The target was a flavin reductase family protein from Bacillaceae.

Target sequence: MQESFDSRFFRNACGQFLTGVAIVTTTGENGKPVGITANSFTSVSLGPPLILVSLDKKLGSYSAFMNSEGYTVHVLAEEQQELSGHFAKRGVDKFQELDYKEGLYHVPVISNALAVFECRVDQKVDVGDHTLLLGRVERVQINDPTRRP

Starting minibinder sequence: DFQQLVKAEKEYKKAVKKGKGIKKAEKKVKKAVKNFKKSAKSKQMRGQAKQHQKILGMLFKYGKAPLALRVFSFFVEHMAYLLQNQ

Predicted structure:
Amino acid sequence: MQESFDSRFFRNACGQFLTGVAIVTTTGENGKPVGITANSFTSVSLGPPLILVSLDKKLGSYSAFMNSEGYTVHVLAEEQQELSGHFAKRGVDKFQELDYKEGLYHVPVISNALAVFECRVDQKVDVGDHTLLLGRVERVQINDPTRRP
Amino acid sequence: DFQQLVKAEKEYKKAVKKGKGIKKAEKKVKKAVKNFKKSAKSKQMRGQAKQHQKILGMLFKYGKAPLALRVFSFFVEHMAYLLQNQ
Repeated sequence: MQESFDSRFFRNACGQFLTGVAIVTTTGENGKPVGITANSFTSVSLGPPLILVSLDKKLGSYSAFMNSEGYTVHVLAEEQQELSGHFAKRGVDKFQELDYKEGLYHVPVISNALAVFECRVDQKVDVGDHTLLLGRVERVQINDPTRRP
Repeated sequence: DFQQLVKAEKEYKKAVKKGKGIKKAEKKVKKAVKNFKKSAKSKQMRGQAKQHQKILGMLFKYGKAPLALRVFSFFVEHMAYLLQNQ
């Protein structure tokens, strides 16, 4: 597992986004864990290392993402597909039975995700019914690089 | 294919710098990404193309051309890297 990175490692970790499904987490009011299945995300830059995610303004968690200093993107392995559906649901405690730990900016990090990108919010871009959050990537992990996304 | 991406990037970069012909260049970018997605041989490249297609569409629609160019340029560079390492 590698937490620091150079541009080649970052680029390879970004390649893991290819299954199209990611879980994005942040910390909500009173430190409550918040997470969603990502609507859209992509890599943006190597220097500085930037990614972005697209947030639907109708999300119940929208204000948590808009008010937080950080967010974390999790690329799921192919065997974790059920977790994607879990985080797409509304009105449930998504973290109740989930193994997670505190990451940068107190943002929850889901254990056992294939790849993890811990970000500081860099810029918020209004695109109508969505907001794009540009994140400066401060920590990257790949958990067992033999797994498939 | 990949060469179409490179050509579209050059034209879009020029259009953004000049502040003219941006919509025409964005149409070419959209087409290049769509064609690359259809022709890409690996799941990794197709997935990346699909995600960039979605984000670029939003950025084009809301007039975020400087950011869209950054996103597209990185996509082109990333695809070049993946093709080199196949």

All structures and binding changes were predicted computationally, not measured.

The first mutant was Q51K+K64Y+H78N. In the starting binder, Q51 grazed target G20 and F41, K64 rested on target V125, and H78 lay against target R11. The mutant was predicted to bind better and became the baseline. K51 hydrogen-bonded to the target backbone at G20 and N39, and Y64 covered target V125 to V127 and bonded to the D126 backbone. These gains probably outweighed the looser contact of N78, although no mutation was tested alone.

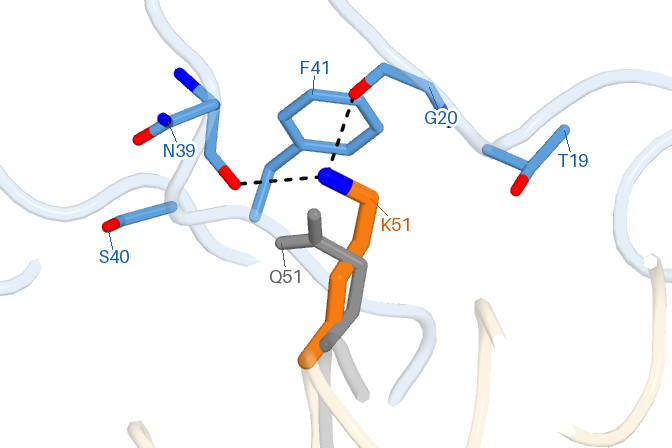
Q51K near target G20, N39 and F41, with the old side chain gray, the new one orange and target residues blue. Each close-up shows one of several predicted models, with close polar atoms joined by dashes; a bond that most other predictions lack is treated as absent in the text.

I55E+Y62F+F74L altered residues that lay on target T42 and L52, V127 and G128, and S43 to L46, respectively. It was predicted to bind far worse. The binder could not be placed reliably, but burying a carboxylate beside target L52 was a plausible cause.

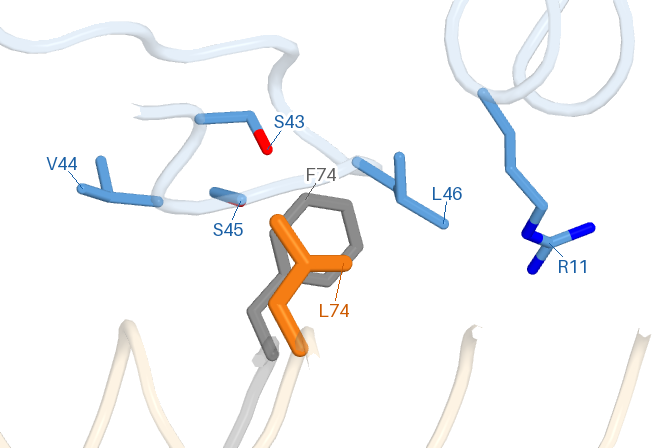
F74L near target R11 and S43 to L46.

In R70M+Y81F, the arginine had skimmed the target around V44, and the tyrosine had touched target R11 and hydrogen-bonded to N12. The pair was expected to hurt. M70 settled on target V44, while F81 kept only the R11 contact. Loss of the tyrosine hydroxyl or the arginine's charge may have been responsible.

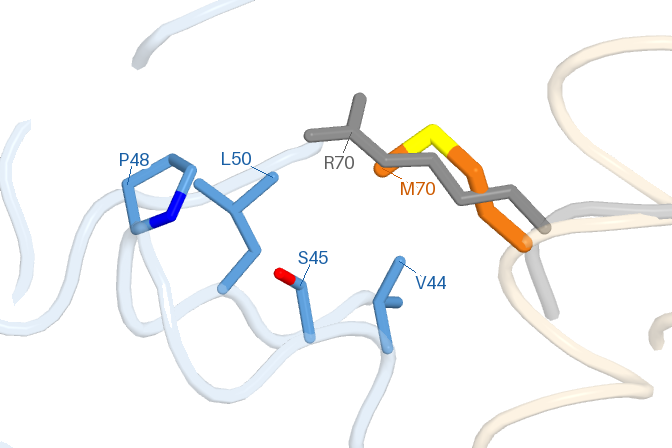
R70M near target V44, S45, P48 and L50.

K51Y+N78Q replaced the lysine bonded to target G20 and N39 and an asparagine lightly touching target R11 and S43. This mutant was predicted to bind worse. Y51 bonded to the target backbone from L18 to G20 but left N39 and F41. Q78 reached the target R11 backbone, while binder E77 lost its salt bridge to that arginine. The new bonds apparently did not repay the losses.

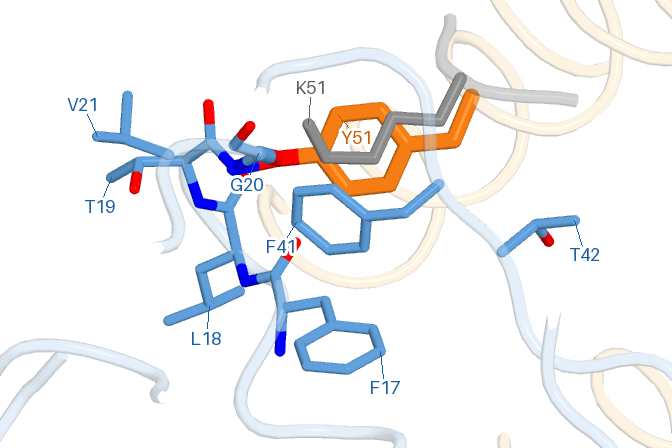
K51Y near target L18, T19, G20 and F41.

Before Q48W+K54N+V71L, Q48 bonded to the target G15 backbone, K54 brushed target N39 and S40, and V71 sat on target V44. The combination was expected to hurt substantially. W48 lay against target C14, G15 and T19 without a hydrogen bond, N54 had no stable contact, and L71 stayed on target V44. Binder K51 lost its hold on target N39 and F41, perhaps displaced by the bulky indole.

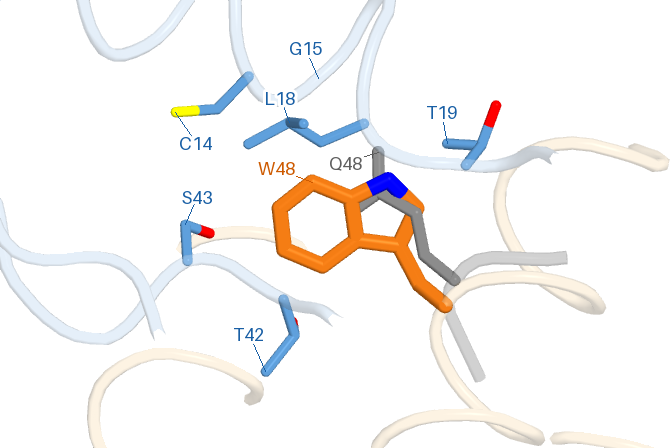
Q48W near target C14, G15 and T19.

K54L+Y81Q changed the same lysine beside target N39 and S40, along with the tyrosine on target R11 and N12. The result was predicted to bind worse. L54 only grazed target S40, whereas Q81 hydrogen-bonded to target R11 and N12. Leucine may have suited its polar surroundings poorly.

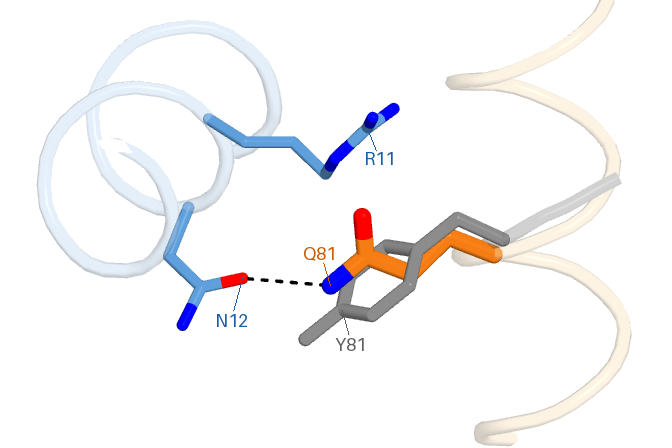
Y81Q near target R11 and N12.

L67I+N78D involved marginal contacts, L67 with target V44 and V125, and N78 with target R11 and S43. It was predicted to bind far worse, and no dependable complex emerged. The earlier contacts did not explain so large a drop, although a branched isoleucine and an aspartate could have strained the helix.

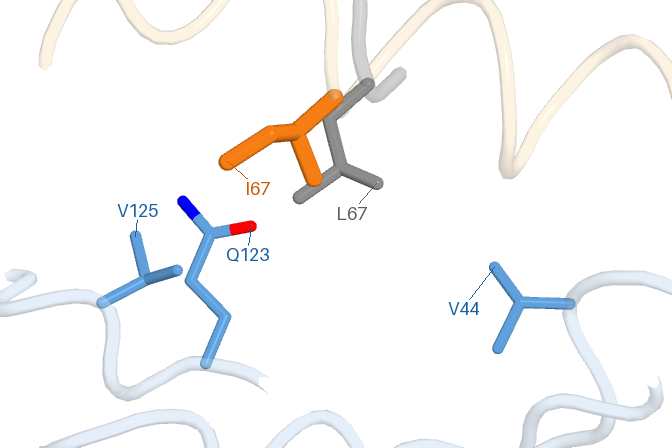
L67I near target V44, Q123 and V125.

F74L+N78Q exchanged the ring lying along target S43 to L46 and lengthened the asparagine near target R11 and S43. These mutations were expected to hurt. L74 kept the same partners and Q78 bonded to target S43, but binder V71 left target V44 and K51 lost its bond to target N39. Other contacts formed, suggesting a shifted and less favorable fit.

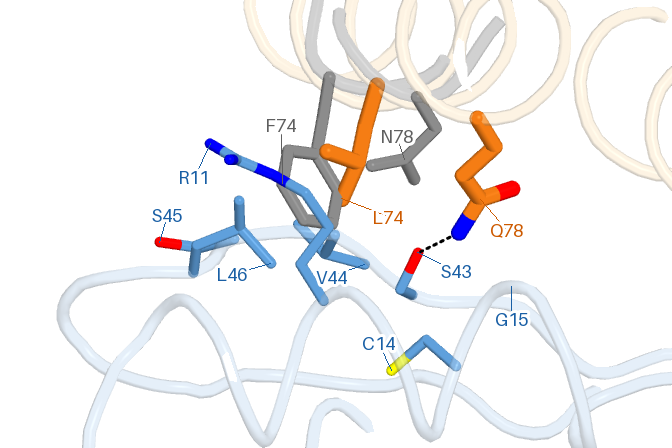
F74L+N78Q near target R11, C14, G15 and S43 to L46.

In Q48I+V71L+E77A, the original residues had bonded to the target G15 backbone, touched target V44 and formed a salt bridge with target R11, respectively. The mutant was predicted to bind much worse. L71 held its contact, but I48 found no lasting partner and A77 scarcely reached target R11. Removing these polar interactions together probably contributed.

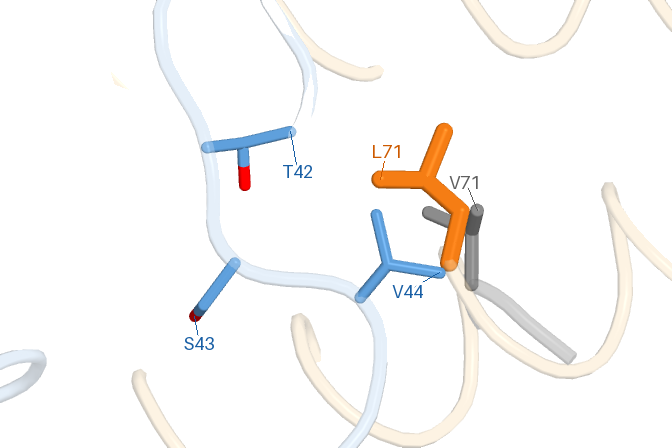
V71L near target T42, S43 and V44.

R70K+E77M replaced the arginine loosely adjoining target V44 and the glutamate paired with target R11. Predicted binding was essentially unchanged, and the baseline was kept. K70 remained peripheral, while M77 lay against target R11 and L46, so nonpolar packing may have compensated for the salt bridge.

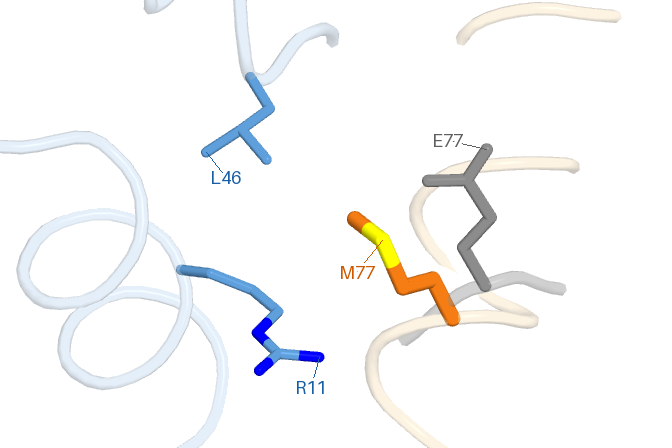
E77M near target R11 and L46.

Q48M+F74S changed the glutamine bonded to target G15 and the ring on target S43 to L46. It was expected neither to help nor to hurt and was not retained. M48 rested on target G15, and S74 touched target V44 and hydrogen-bonded to S43. That bond possibly offset the smaller contact surface.

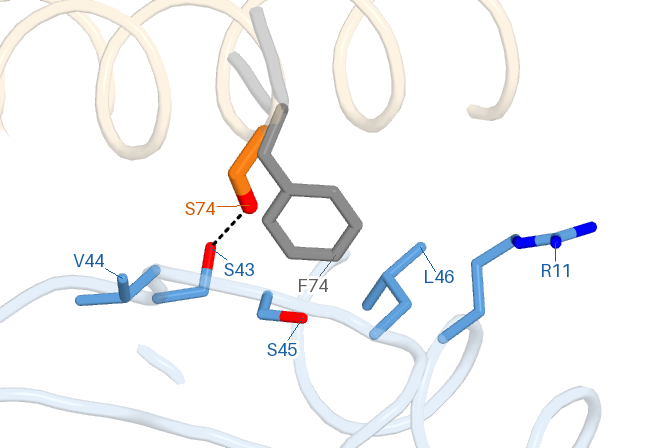
F74S near target R11 and S43 to L46.

I55N+Y62I+Y64M altered the isoleucine on target T42 and L52 and the tyrosines covering target V125 to G128. The set was expected to hurt severely, and its binding geometry was uncertain. As with I55E, a polar residue faced target L52, but losing the aromatic rings could have mattered as much.

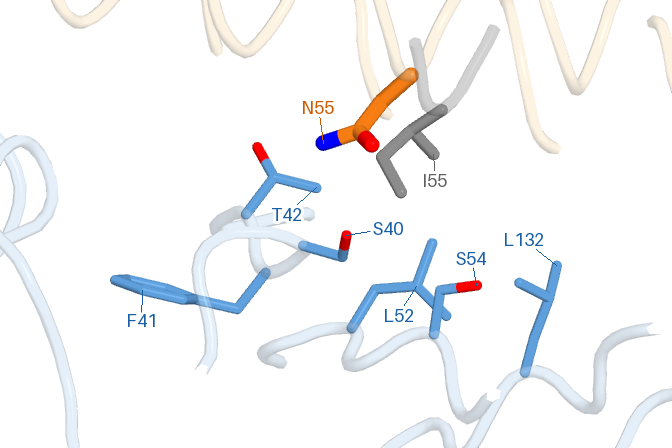
I55N near target S40, T42, L52 and L132.

In Q44V+Y81Q, binder Q44 had bonded to the target G15 backbone, and Y81 had engaged target R11 and N12. This mutant was predicted to bind better and became the baseline. Binder V44 met target Q16, while Q81 made only light contact. Binder Q48 gained a bond to the target L18 backbone, and F74 reached target F10. Because Y81Q had also appeared in a poorer mutant, valine packing was the likelier, though unproven, cause.

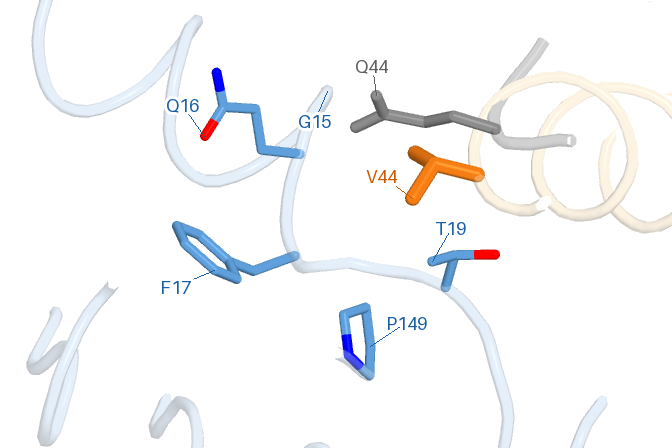
Q44V near target G15, Q16 and T19.

R70M+Q81F replaced an arginine now hydrogen-bonded to target S45 and the glutamine skimming target R11 and N12. It was predicted to bind far worse. M70 leaned on target V44, and F81 on target R11 and N12. As in the earlier pairing of these residues, hydrophobic contact seemed a poor substitute for polar groups.

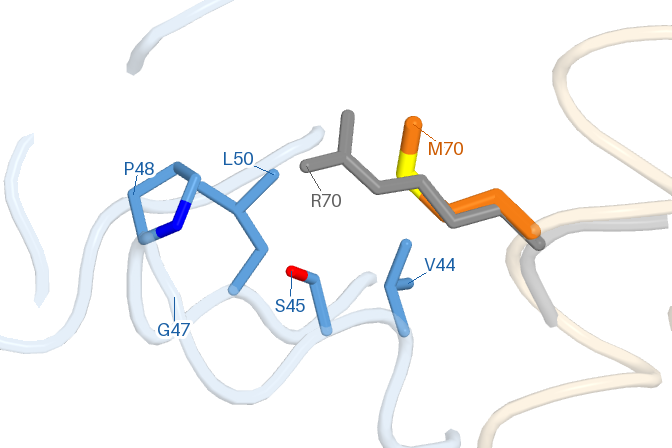
R70M near target V44, S45, G47, P48 and L50.

V44Q+K54R reverted the valine on target Q16 and changed the lysine, which now bonded to target S40. The pair was expected to hurt considerably. Q44 bonded to the target backbone at G15 and Q16, but R54 hardly reached S40. Binder Q48 lost its bond to target L18, and F74 lost target F10 and R11, suggesting that the recent gain in fit had been undone.

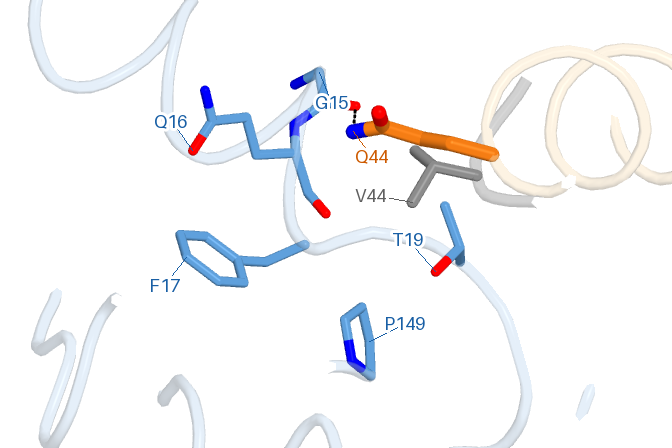
V44Q near target G15, Q16 and T19.

V44Q+F74S+Q81F changed the valine on target Q16, the ring spanning target F10, R11, C14 and S43 to L46, and the glutamine near target R11 and N12. The mutant was predicted to bind worse. Q44 bonded to the target Q16 backbone, S74 bonded to target S43, and F81 touched target N12 and Q16. Reduced packing at position 74 and loss of the bond from Q48 to target L18 were possible reasons.

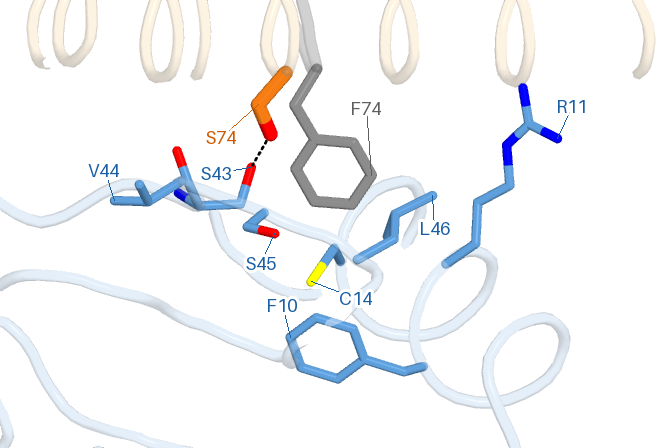
F74S near target F10, R11, C14 and S43 to L46.

Before Q48R+H52N, Q48 bonded to the target backbone at C14, G15 and L18, and H52 lay on target T42. The mutations were expected to help, and both entered the baseline. R48 kept the bonds to target C14 and L18 and added others to T19 and S43, while N52 bonded to target T42. Arginine's reach and multiple donors, perhaps accommodated by the smaller asparagine, seemed to suit this polar site.

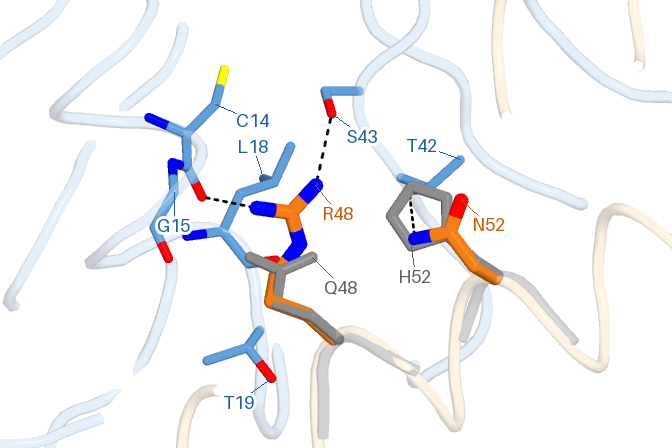
Q48R+H52N near target C14, L18, T19, T42 and S43.

In K51Q+R70K+N78L, K51 had bonded to target G20 and N39, R70 had grazed target V44 and L50, and N78 had bonded to the target R11 backbone. The mutant was predicted to bind about equally well and was not adopted. Q51 kept the bond to target G20 but lost N39, and K70 stayed marginal. Packing of L78 against target R11, C14 and G15 may have balanced the lost bonds.

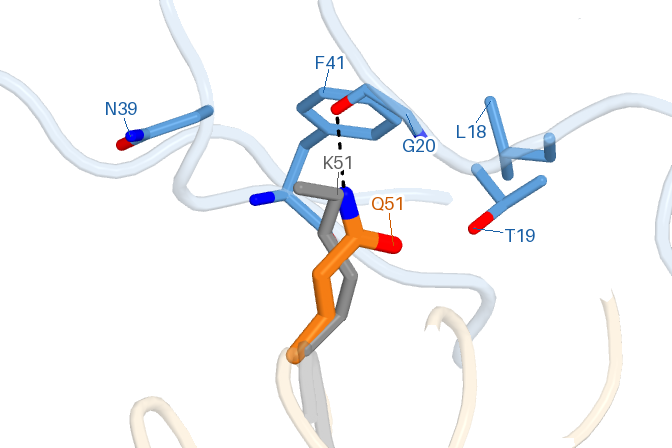
K51Q near target T19, G20, N39 and F41.

The best design carried Q44V+Q48R+Q51K+H52N+K64Y+H78N+Y81Q. It was predicted to bind far better than the start, with a confidently modelled interface.

Final sequence: DFQQLVKAEKEYKKAVKKGKGIKKAEKKVKKAVKNFKKSAKSKVMRGRAKKNQKILGMLFKYGYAPLALRVFSFFVENMAQLLQNQ

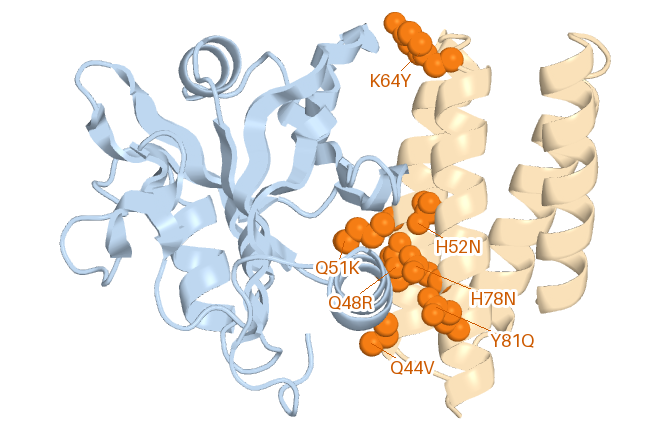
The final complex, with the target pale blue, the binder pale orange and side chains differing from the start as orange spheres.

Since mutations were always combined, preferences at single positions remained inferences. The predictions favored long hydrogen-bond donors at binder positions 48 and 51, facing the target backbone at C14, L18, G20 and N39, supported by polar N52 and K54 at target T42 and S40. They also favored valine at binder position 44, hydrophobic I55 on target L52, and aromatic Y62 and Y64 over target V125 to G128. Binder F74 supplied broad packing, although serine was tolerated in one background, and positions 77 and 78 accepted methionine and leucine beside target R11. The predictions disfavored combinations with polar residues at binder position 55, tryptophan or isoleucine at 48 alongside leucine at 71, replacements of K54, methionine at 70 with phenylalanine at 81, or aspartate or glutamine at 78.